The surface this binder covers on ribosomal RNA large subunit methyltransferase H, from Alphaproteobacteria, is part helix and part loop, with hydrophobic side chains bordered by charged ones. The 94-residue minibinder meets it with helices 1 and 3. All structures and outcomes here are computed rather than measured, with each substitution judged by how a structure prediction model rates the interface.

Target: MRVHICAVGRMRAGPERALLDDYLTRFERTGRALSLGPVTVHEVEDKKGMGSDAEAVLLERALPQNALIAIMDERGKVMPSPDFANTLAQWRDDGQSDVAFIIGGADGIARSLRAKANFRLSFGAMVWPHMLARVMLSEQLYRAATILSGSPYHRT

Starting binder, the first incumbent: GLAELNEAVNEAMDEGFQALPDFRQAKSPEDKKAIIEYIEYLLEEADKYEEGIKKLDPDDEDVKALLKFVQAFKVFMSNALEFVKEALAAELSQ

Predicted complex (target, then binder):
């Protein structure tokens, strides 16, 4: 099952980018035997800064056709990492070819795009800065793959 | 050694990433402050791990990778810490 991260804003080279790239590399290595991945990051940027509605147009263009759409939403389901891992496995086992995780910009995700979501995921009730949320998602993807493989990532 | 430092760094990462949603779910300012203090403790531990990694073979590719990883963790968690401190300060000023 191919994984897509569709996110507003370009993550420049730096510590956050290094951490993101490391977790996504770990996810792809662990996920290969699990039929999870590869992962592709689709960065979109509205250079005019016209807000979430303009961002939604760009995000929708980046979505694979017929992808399962998961949005990062503070009102979404807060789930333990084993439950997130089982959710990914269930989507794979249901025959989903593509899953897309959407991370909005500073103004969040437009209502028109939220209405298309198949799933809503939260890292808690707070709206995180979107670059932090992108790194947090990459870590949760890797953790999910280690749980499904039986690898003790957080235990070594 | 490298194996011990790698385990310690991965544990600090796990605890740091869990502390962020725990802050959001905490019901009192006191509990939120305790989580902030825990994140500060994890950053102090990460400083110690970085110093230990720097004493290892600088030409070892696994040592280089772990050093970059702990440095990236420190910057990420420092930015997250400032965000949650500002969020608590805003809550208390209401």
């Amino acid at each position: 099952m191919r994984v897509h991260i569709c996110a507003v804003g370009r993550m420049r080279a730096g510590p956050e980018r290094a951490l993101l790239d490391d977790y996504l590399t770990r996810f792809e290595r662990t996920g290969r035997a699990l039929s999870l991945g590869p992962v592709t990051v689709h960065e979109v940027e509205d250079k005019k800064g016209m807000g979430s509605d303009a961002e939604a147009v760009l995000l929708e263009r980046a979505l694979p056709q017929n992808a399962l759409i998961a949005i990062m939403d503070e009102r979404g389901k807060v789930m333990p990492s084993p439950d997130f891992a089982n959710t990914l496995a269930q989507w794979r086992d249901d025959g989903q070819s593509d899953v897309a995780f959407i991370i909005g910009g500073a103004d969040g995700i437009a209502r028109s795009l939220r209405a298309k979501a198949n799933f809503r995921l939260s890292f808690g009730a707070m709206v995180w800065p979107h670059m932090l949320a992108r790194v947090m998602l990459s870590e949760q993807l890797y953790r999910a793959a280690t749980i499904l493989s039986g690898s003790p990532y957080h235990r070594t | 050694g490298l194996a011990e430092l790698n385990e310690a760094v991965n544990e600090a990462m796990d605890e740091g990433f869990q502390a962020l949603p725990d802050f959001r779910q905490a019901k009192s300012p006191e509990d939120k402050k305790a989580i902030i203090e825990y994140i500060e403790y994890l950053l102090e531990e990460a400083d110690k791990y970085e110093e230990g990694i720097k004493k290892l073979d600088p030409d070892d590719e696994d040592v280089k990778a772990l050093l970059k990883f702990v440095q990236a963790f420190k910057v990420f968690m420092s930015n997250a810490l400032e965000f949650v401190k500002e969020a608590l300060a805003a809550e208390l000023s209401q």

Problem: What does D14H+F23S+N79R do to the starting binder?

Solution: Predicted affinity is about level, and the incumbent stays. On helix 1, H14 trades a salt bridge with target R143 for hydrogen bonds to it and to the backbone of target Y153 and R155, while S23 loses the packing on target M126. On helix 3, R79 turns a hydrogen bond with target E16 into a salt bridge. Gains and losses may cancel.

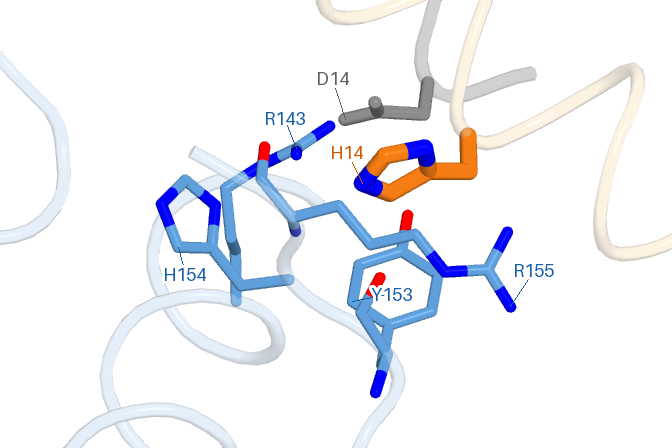
D14H beside target R143, Y153 and R155, with the old side chain gray, the new one orange and target residues blue. Only one of the repeated predictions is pictured each time, with dashes for its possible hydrogen bonds; the text goes by what most predictions agree on, which may be fewer bonds.

Problem: How does R24G+F83L fare?

Solution: Predicted affinity rises sharply, making this the incumbent. Binder R24 lies against target G124, A125, M126 and W128; glycine sheds that packing and hydrogen-bonds to A125 backbone to backbone. On helix 3, L83 keeps only target P129 among the phenylalanine's partners, and binder V84 now reaches target M126. Less bulk may let this loop sit closer, though neither substitution can be credited alone.

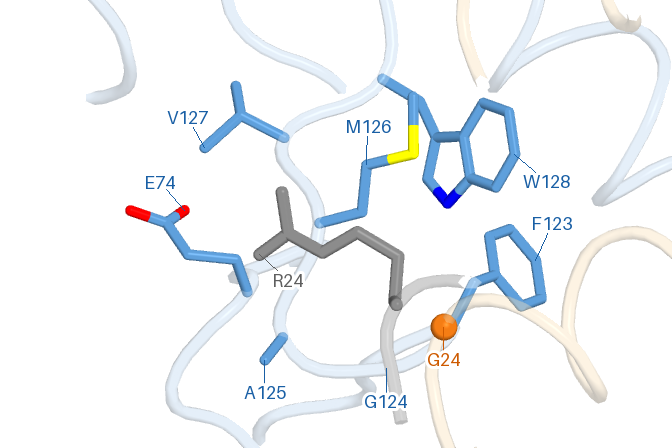
R24G beside the target loop from F123 to W128.

Problem: What happens with F76V on helix 3?

Solution: The design ranks far worse and is dropped. Binder F76 rests on the hydrophobic target residues L19, L132 and V135, whereas the valine version cannot be placed reliably. In this incumbent, the ring's reach seems to matter.

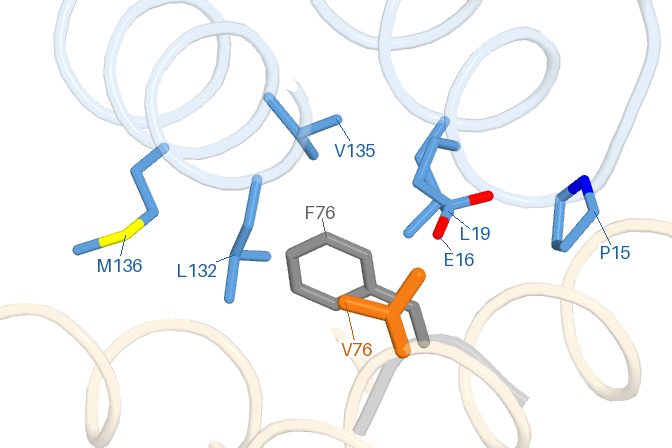
F76V near target L19, L132 and V135.

Problem: What about a larger ring, F76W?

Solution: It is predicted to be very damaging, so F76 stays. No dependable pose emerges, perhaps because tryptophan is too bulky for the space among target L19, L132 and V135.

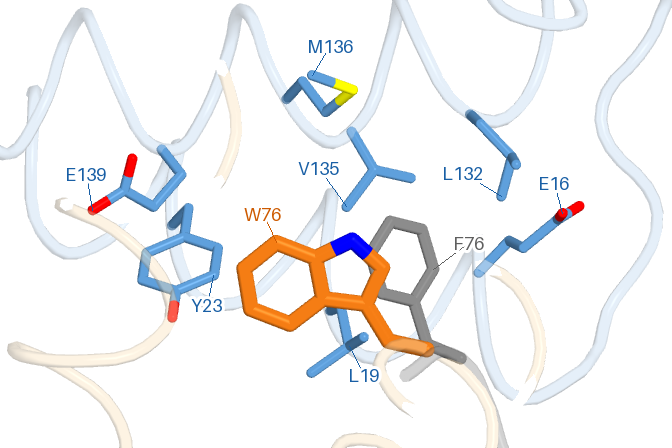
F76W laid onto the incumbent's pose, near target L19, L132 and V135.

Problem: Where does N10D+Q25E+F76I rank?

Solution: Far worse than the incumbent, which stands. Besides altering position 76, it puts acids in place of binder N10, which hydrogen-bonds to target R26, and binder Q25, which touches target V78. The new complex is too uncertain to apportion blame.

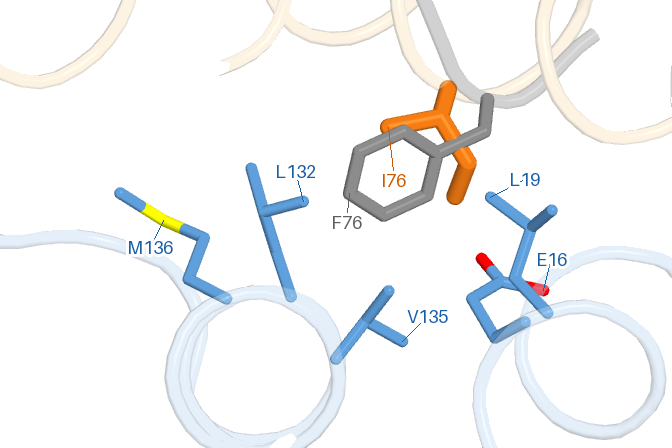
F76I among target L19, L132 and V135.

Problem: What follows from Q18F+L20F+A87K?

Solution: Predicted affinity falls steeply, with no trustworthy pose, and nothing is kept. Phenylalanine cannot make binder Q18's hydrogen bond to target S81. Binder L20, against target W128 and M136, and binder A87, against target M126, may also have little room to grow.

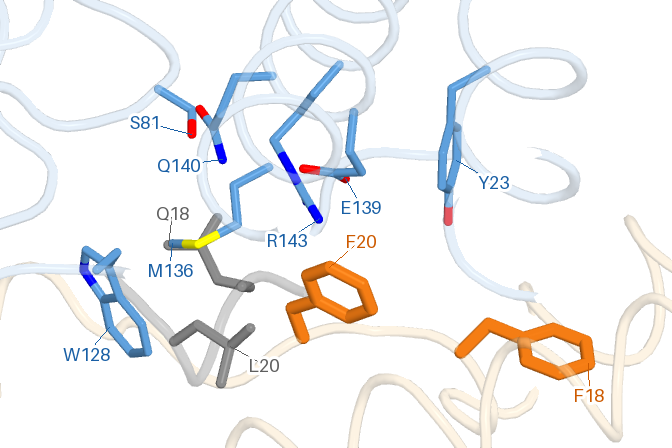
L20F and Q18F laid onto the incumbent's pose, with target S81, W128, M136 and R143.

Problem: How does Q25K+F76I compare?

Solution: It ranks far worse and is set aside. The model cannot settle the binder, so the fate of the packing on target V78 and L19 is unknown. Both designs containing F76I do poorly, which casts suspicion on it without isolating it.

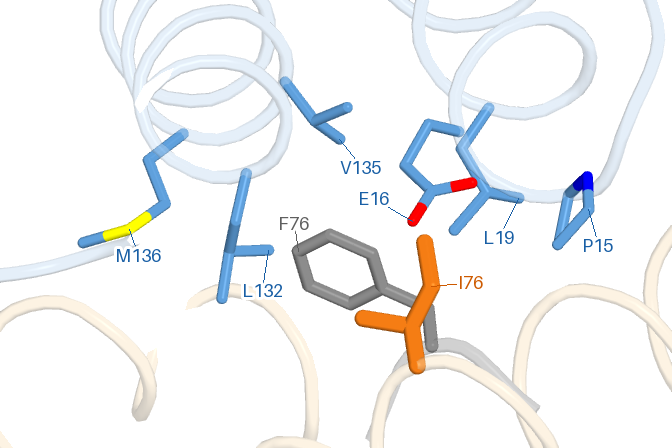
F76I with target P15, L19, L132 and V135.

Problem: What is the effect of E11D+D14V+F23D, all on helix 1?

Solution: The design is predicted to bind much more weakly, leaving the incumbent in place. Binder E11 and D14 form salt bridges with target R155 and R143 respectively, and binder F23 covers target M126. An acid is plausibly a poor partner for methionine, but there is no reliable pose to check.

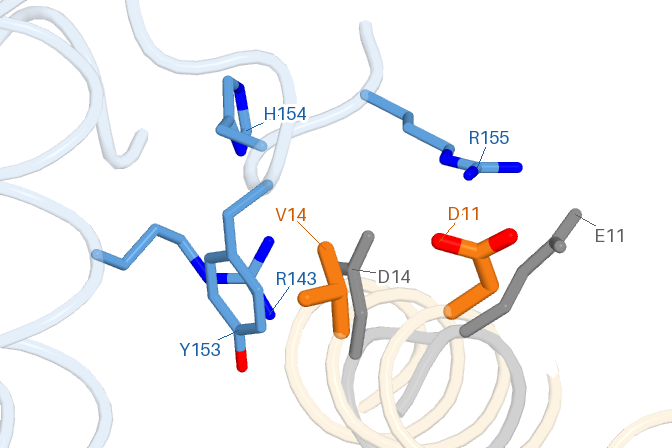
D14V and E11D laid onto the incumbent's pose, near target R143, Y153 and R155.

Problem: What does A87M do on helix 3?

Solution: The modelled interface deteriorates badly, and alanine stays. Methionine still touches target M126, but binder V84 loses that residue and binder L20 loses target W128, which binder L83 picks up. The longer side chain seems to disturb the surrounding packing.

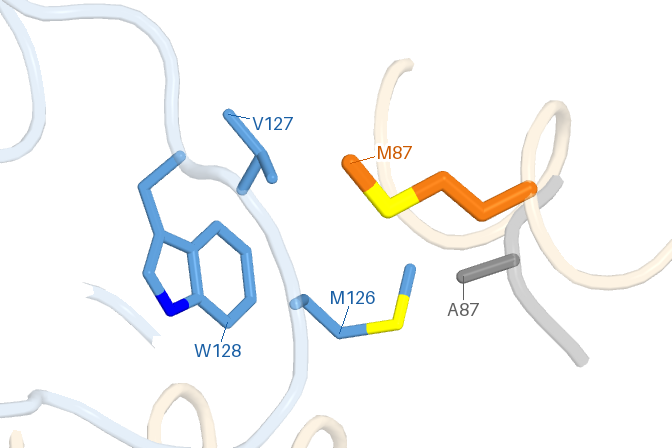
A87M beside target M126, V127 and W128.

Problem: And V75I, which adds one carbon on the same helix?

Solution: Predicted affinity falls a long way, so valine is retained. Both side chains rest on target P15, and binder F17 even gains a contact with target M136. The contacts do not explain this result.

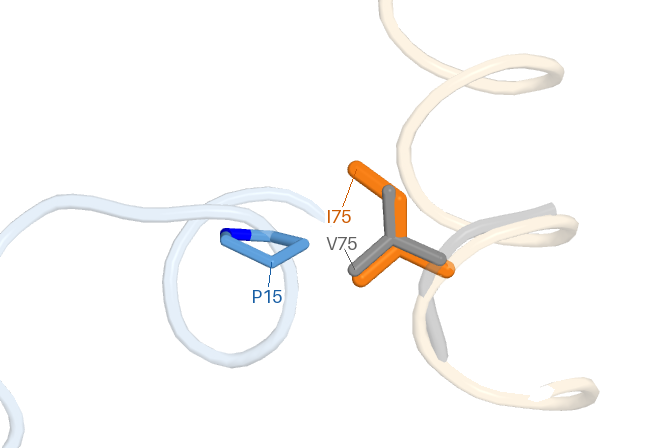
V75I next to target P15.

Problem: How does F69K, also on helix 3, turn out?

Solution: The modelled interface improves, and this becomes the incumbent. Phenylalanine lies across target L19, D22 and R26, whereas lysine forms a salt bridge with D22. Binder D14 gains bonds to target Y23 and R26, binder Q18 gains one to target Q140, and binder N10 loses its bond to R26. A charge probably suits this polar edge better than a ring.

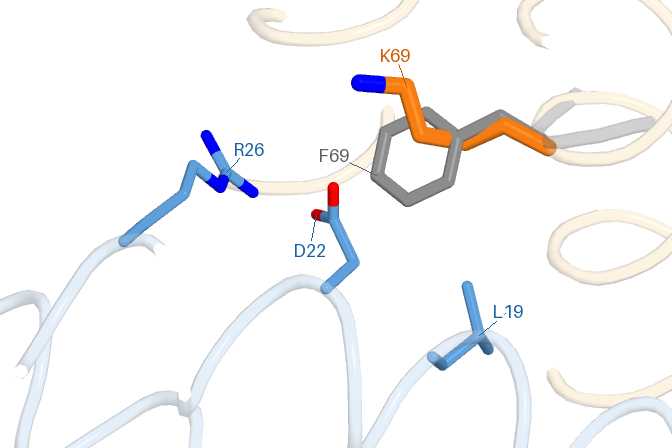
F69K with target L19, D22 and R26.

Problem: What comes of L20V+Q25W on helix 1?

Solution: The pair is predicted to be highly damaging and is discarded. V20 still meets target W128 and M136, and W25 extends from target V78 to M79 and P80. However, binder Q18 loses hydrogen bonds to target S81 and Q140, as does binder D14 to target Y23. The added packing may come at their expense.

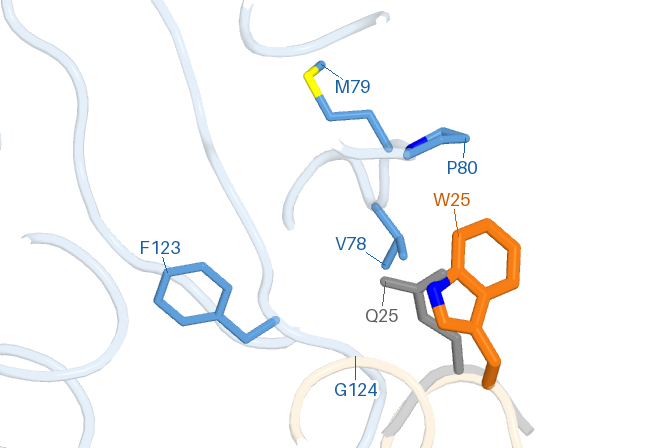
Q25W beside target V78, M79 and P80.

Problem: What does M13L change?

Solution: This design ranks far worse, so methionine stays. Binder M13 reaches from helix 1 to target L19 and Y23, while leucine yields no credible placement. A branched side chain may not fit where a flexible one does.

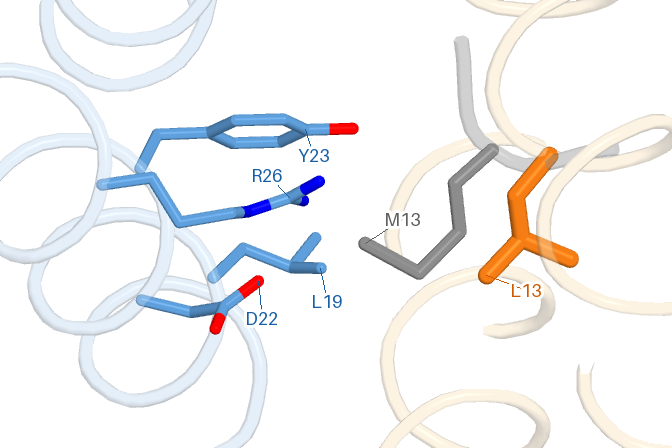
M13L near target L19 and Y23.

Problem: How does D14A+F76V+L83E perform?

Solution: It is predicted to bind more tightly and takes over as incumbent. A14 gives up bonds to target Y23 and R26, but keeps a backbone hydrogen bond to target R143, touches target Y153 and removes an acid from beside target E139. V76 contacts target P15, E16 and L19, no longer reaching L132 or V135, and E83 stays on target P129. Since F76V alone ranks far worse in an earlier incumbent, its effect evidently depends on context. Relief of charge repulsion may help here, but no substitution is isolated.

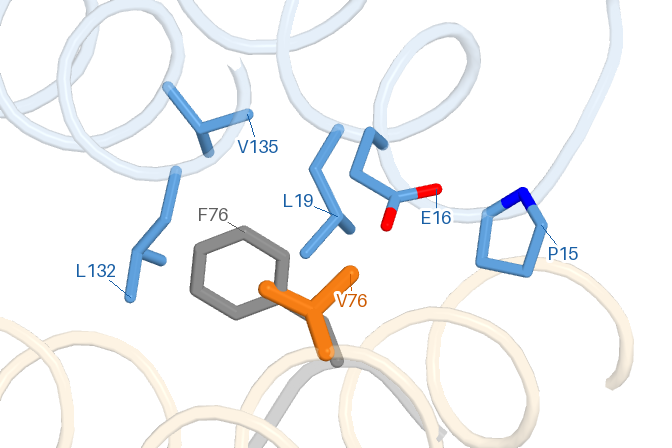
F76V with target P15, E16, L19, L132 and V135.

Problem: What happens when two acids become amides, E11Q+E83N?

Solution: The pair is predicted to be tolerated, ranking about the same, and the incumbent holds. Q11 replaces a salt bridge to target R155 with a hydrogen bond and packing, and N83 still touches target P129. Neither charge appears essential.

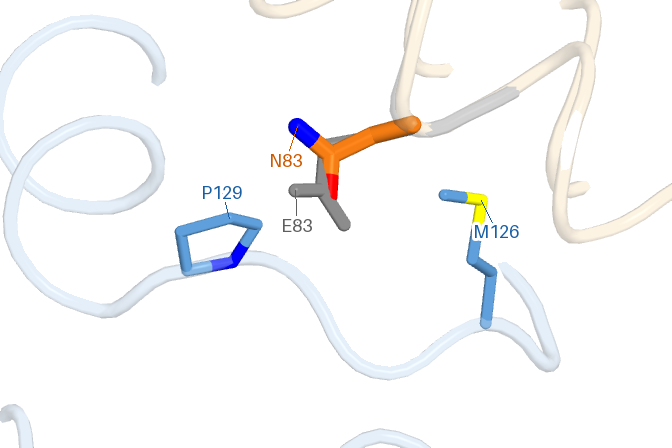
E83N near target M126 and P129.

Problem: Where does E11A+M13K+V75N land?

Solution: Predicted affinity falls heavily, and the design is not kept. It removes the salt bridge partner of target R155 and sets polar side chains where hydrophobic ones meet target Y23 and P15. With no firm pose, any of these could be responsible.

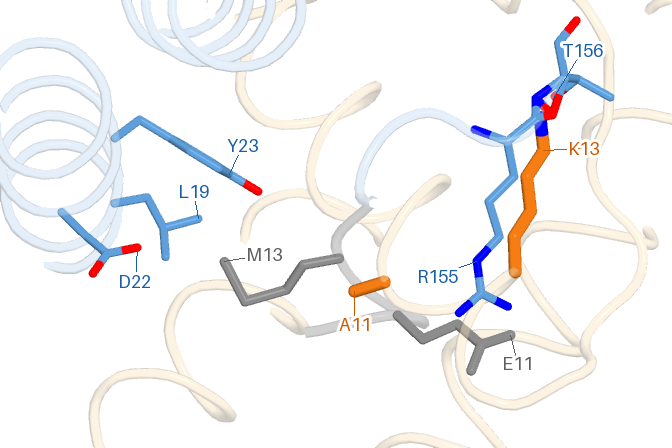
M13K and E11A laid onto the incumbent's pose, near target Y23 and R155.

The best design overall carries D14A+R24G+F69K+F76V+F83E relative to the start, and ranks far better, with a confidently predicted interface.

Its sequence: GLAELNEAVNEAMAEGFQALPDFGQAKSPEDKKAIIEYIEYLLEEADKYEEGIKKLDPDDEDVKALLKKVQAFKVVMSNALEEVKEALAAELSQ

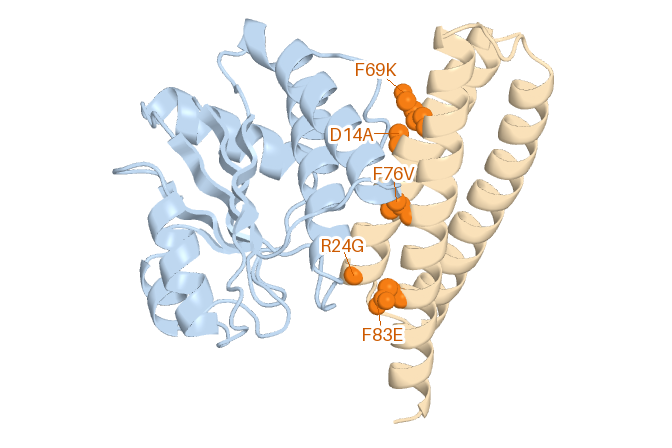
The whole final complex, with the target pale blue, the binder pale orange and side chains that differ from the start as orange spheres.

For this target, the predictions favor a closely fitted hydrophobic center. On helix 1, M13 and F17 cover target Y23, L20 meets target W128 and M136, and F23 meets target M126. On helix 3, A72, V75 and V76 cover the patch at target P15 and L19, while V84 and A87 sit on target M126. Position 76 takes phenylalanine or valine, depending on the rest of the binder.

Around that center, they favor lysine at 69 facing target D22, and the best design keeps polar partners for target R155 at 11 and for target S81 at 18. Alanine at 14, glycine at 24 and something smaller than phenylalanine at 83 are favored too, though only tested in combinations. They argue against leucine at 13 and against extra bulk at 75, 76 or 87, even when the replacement is just as hydrophobic.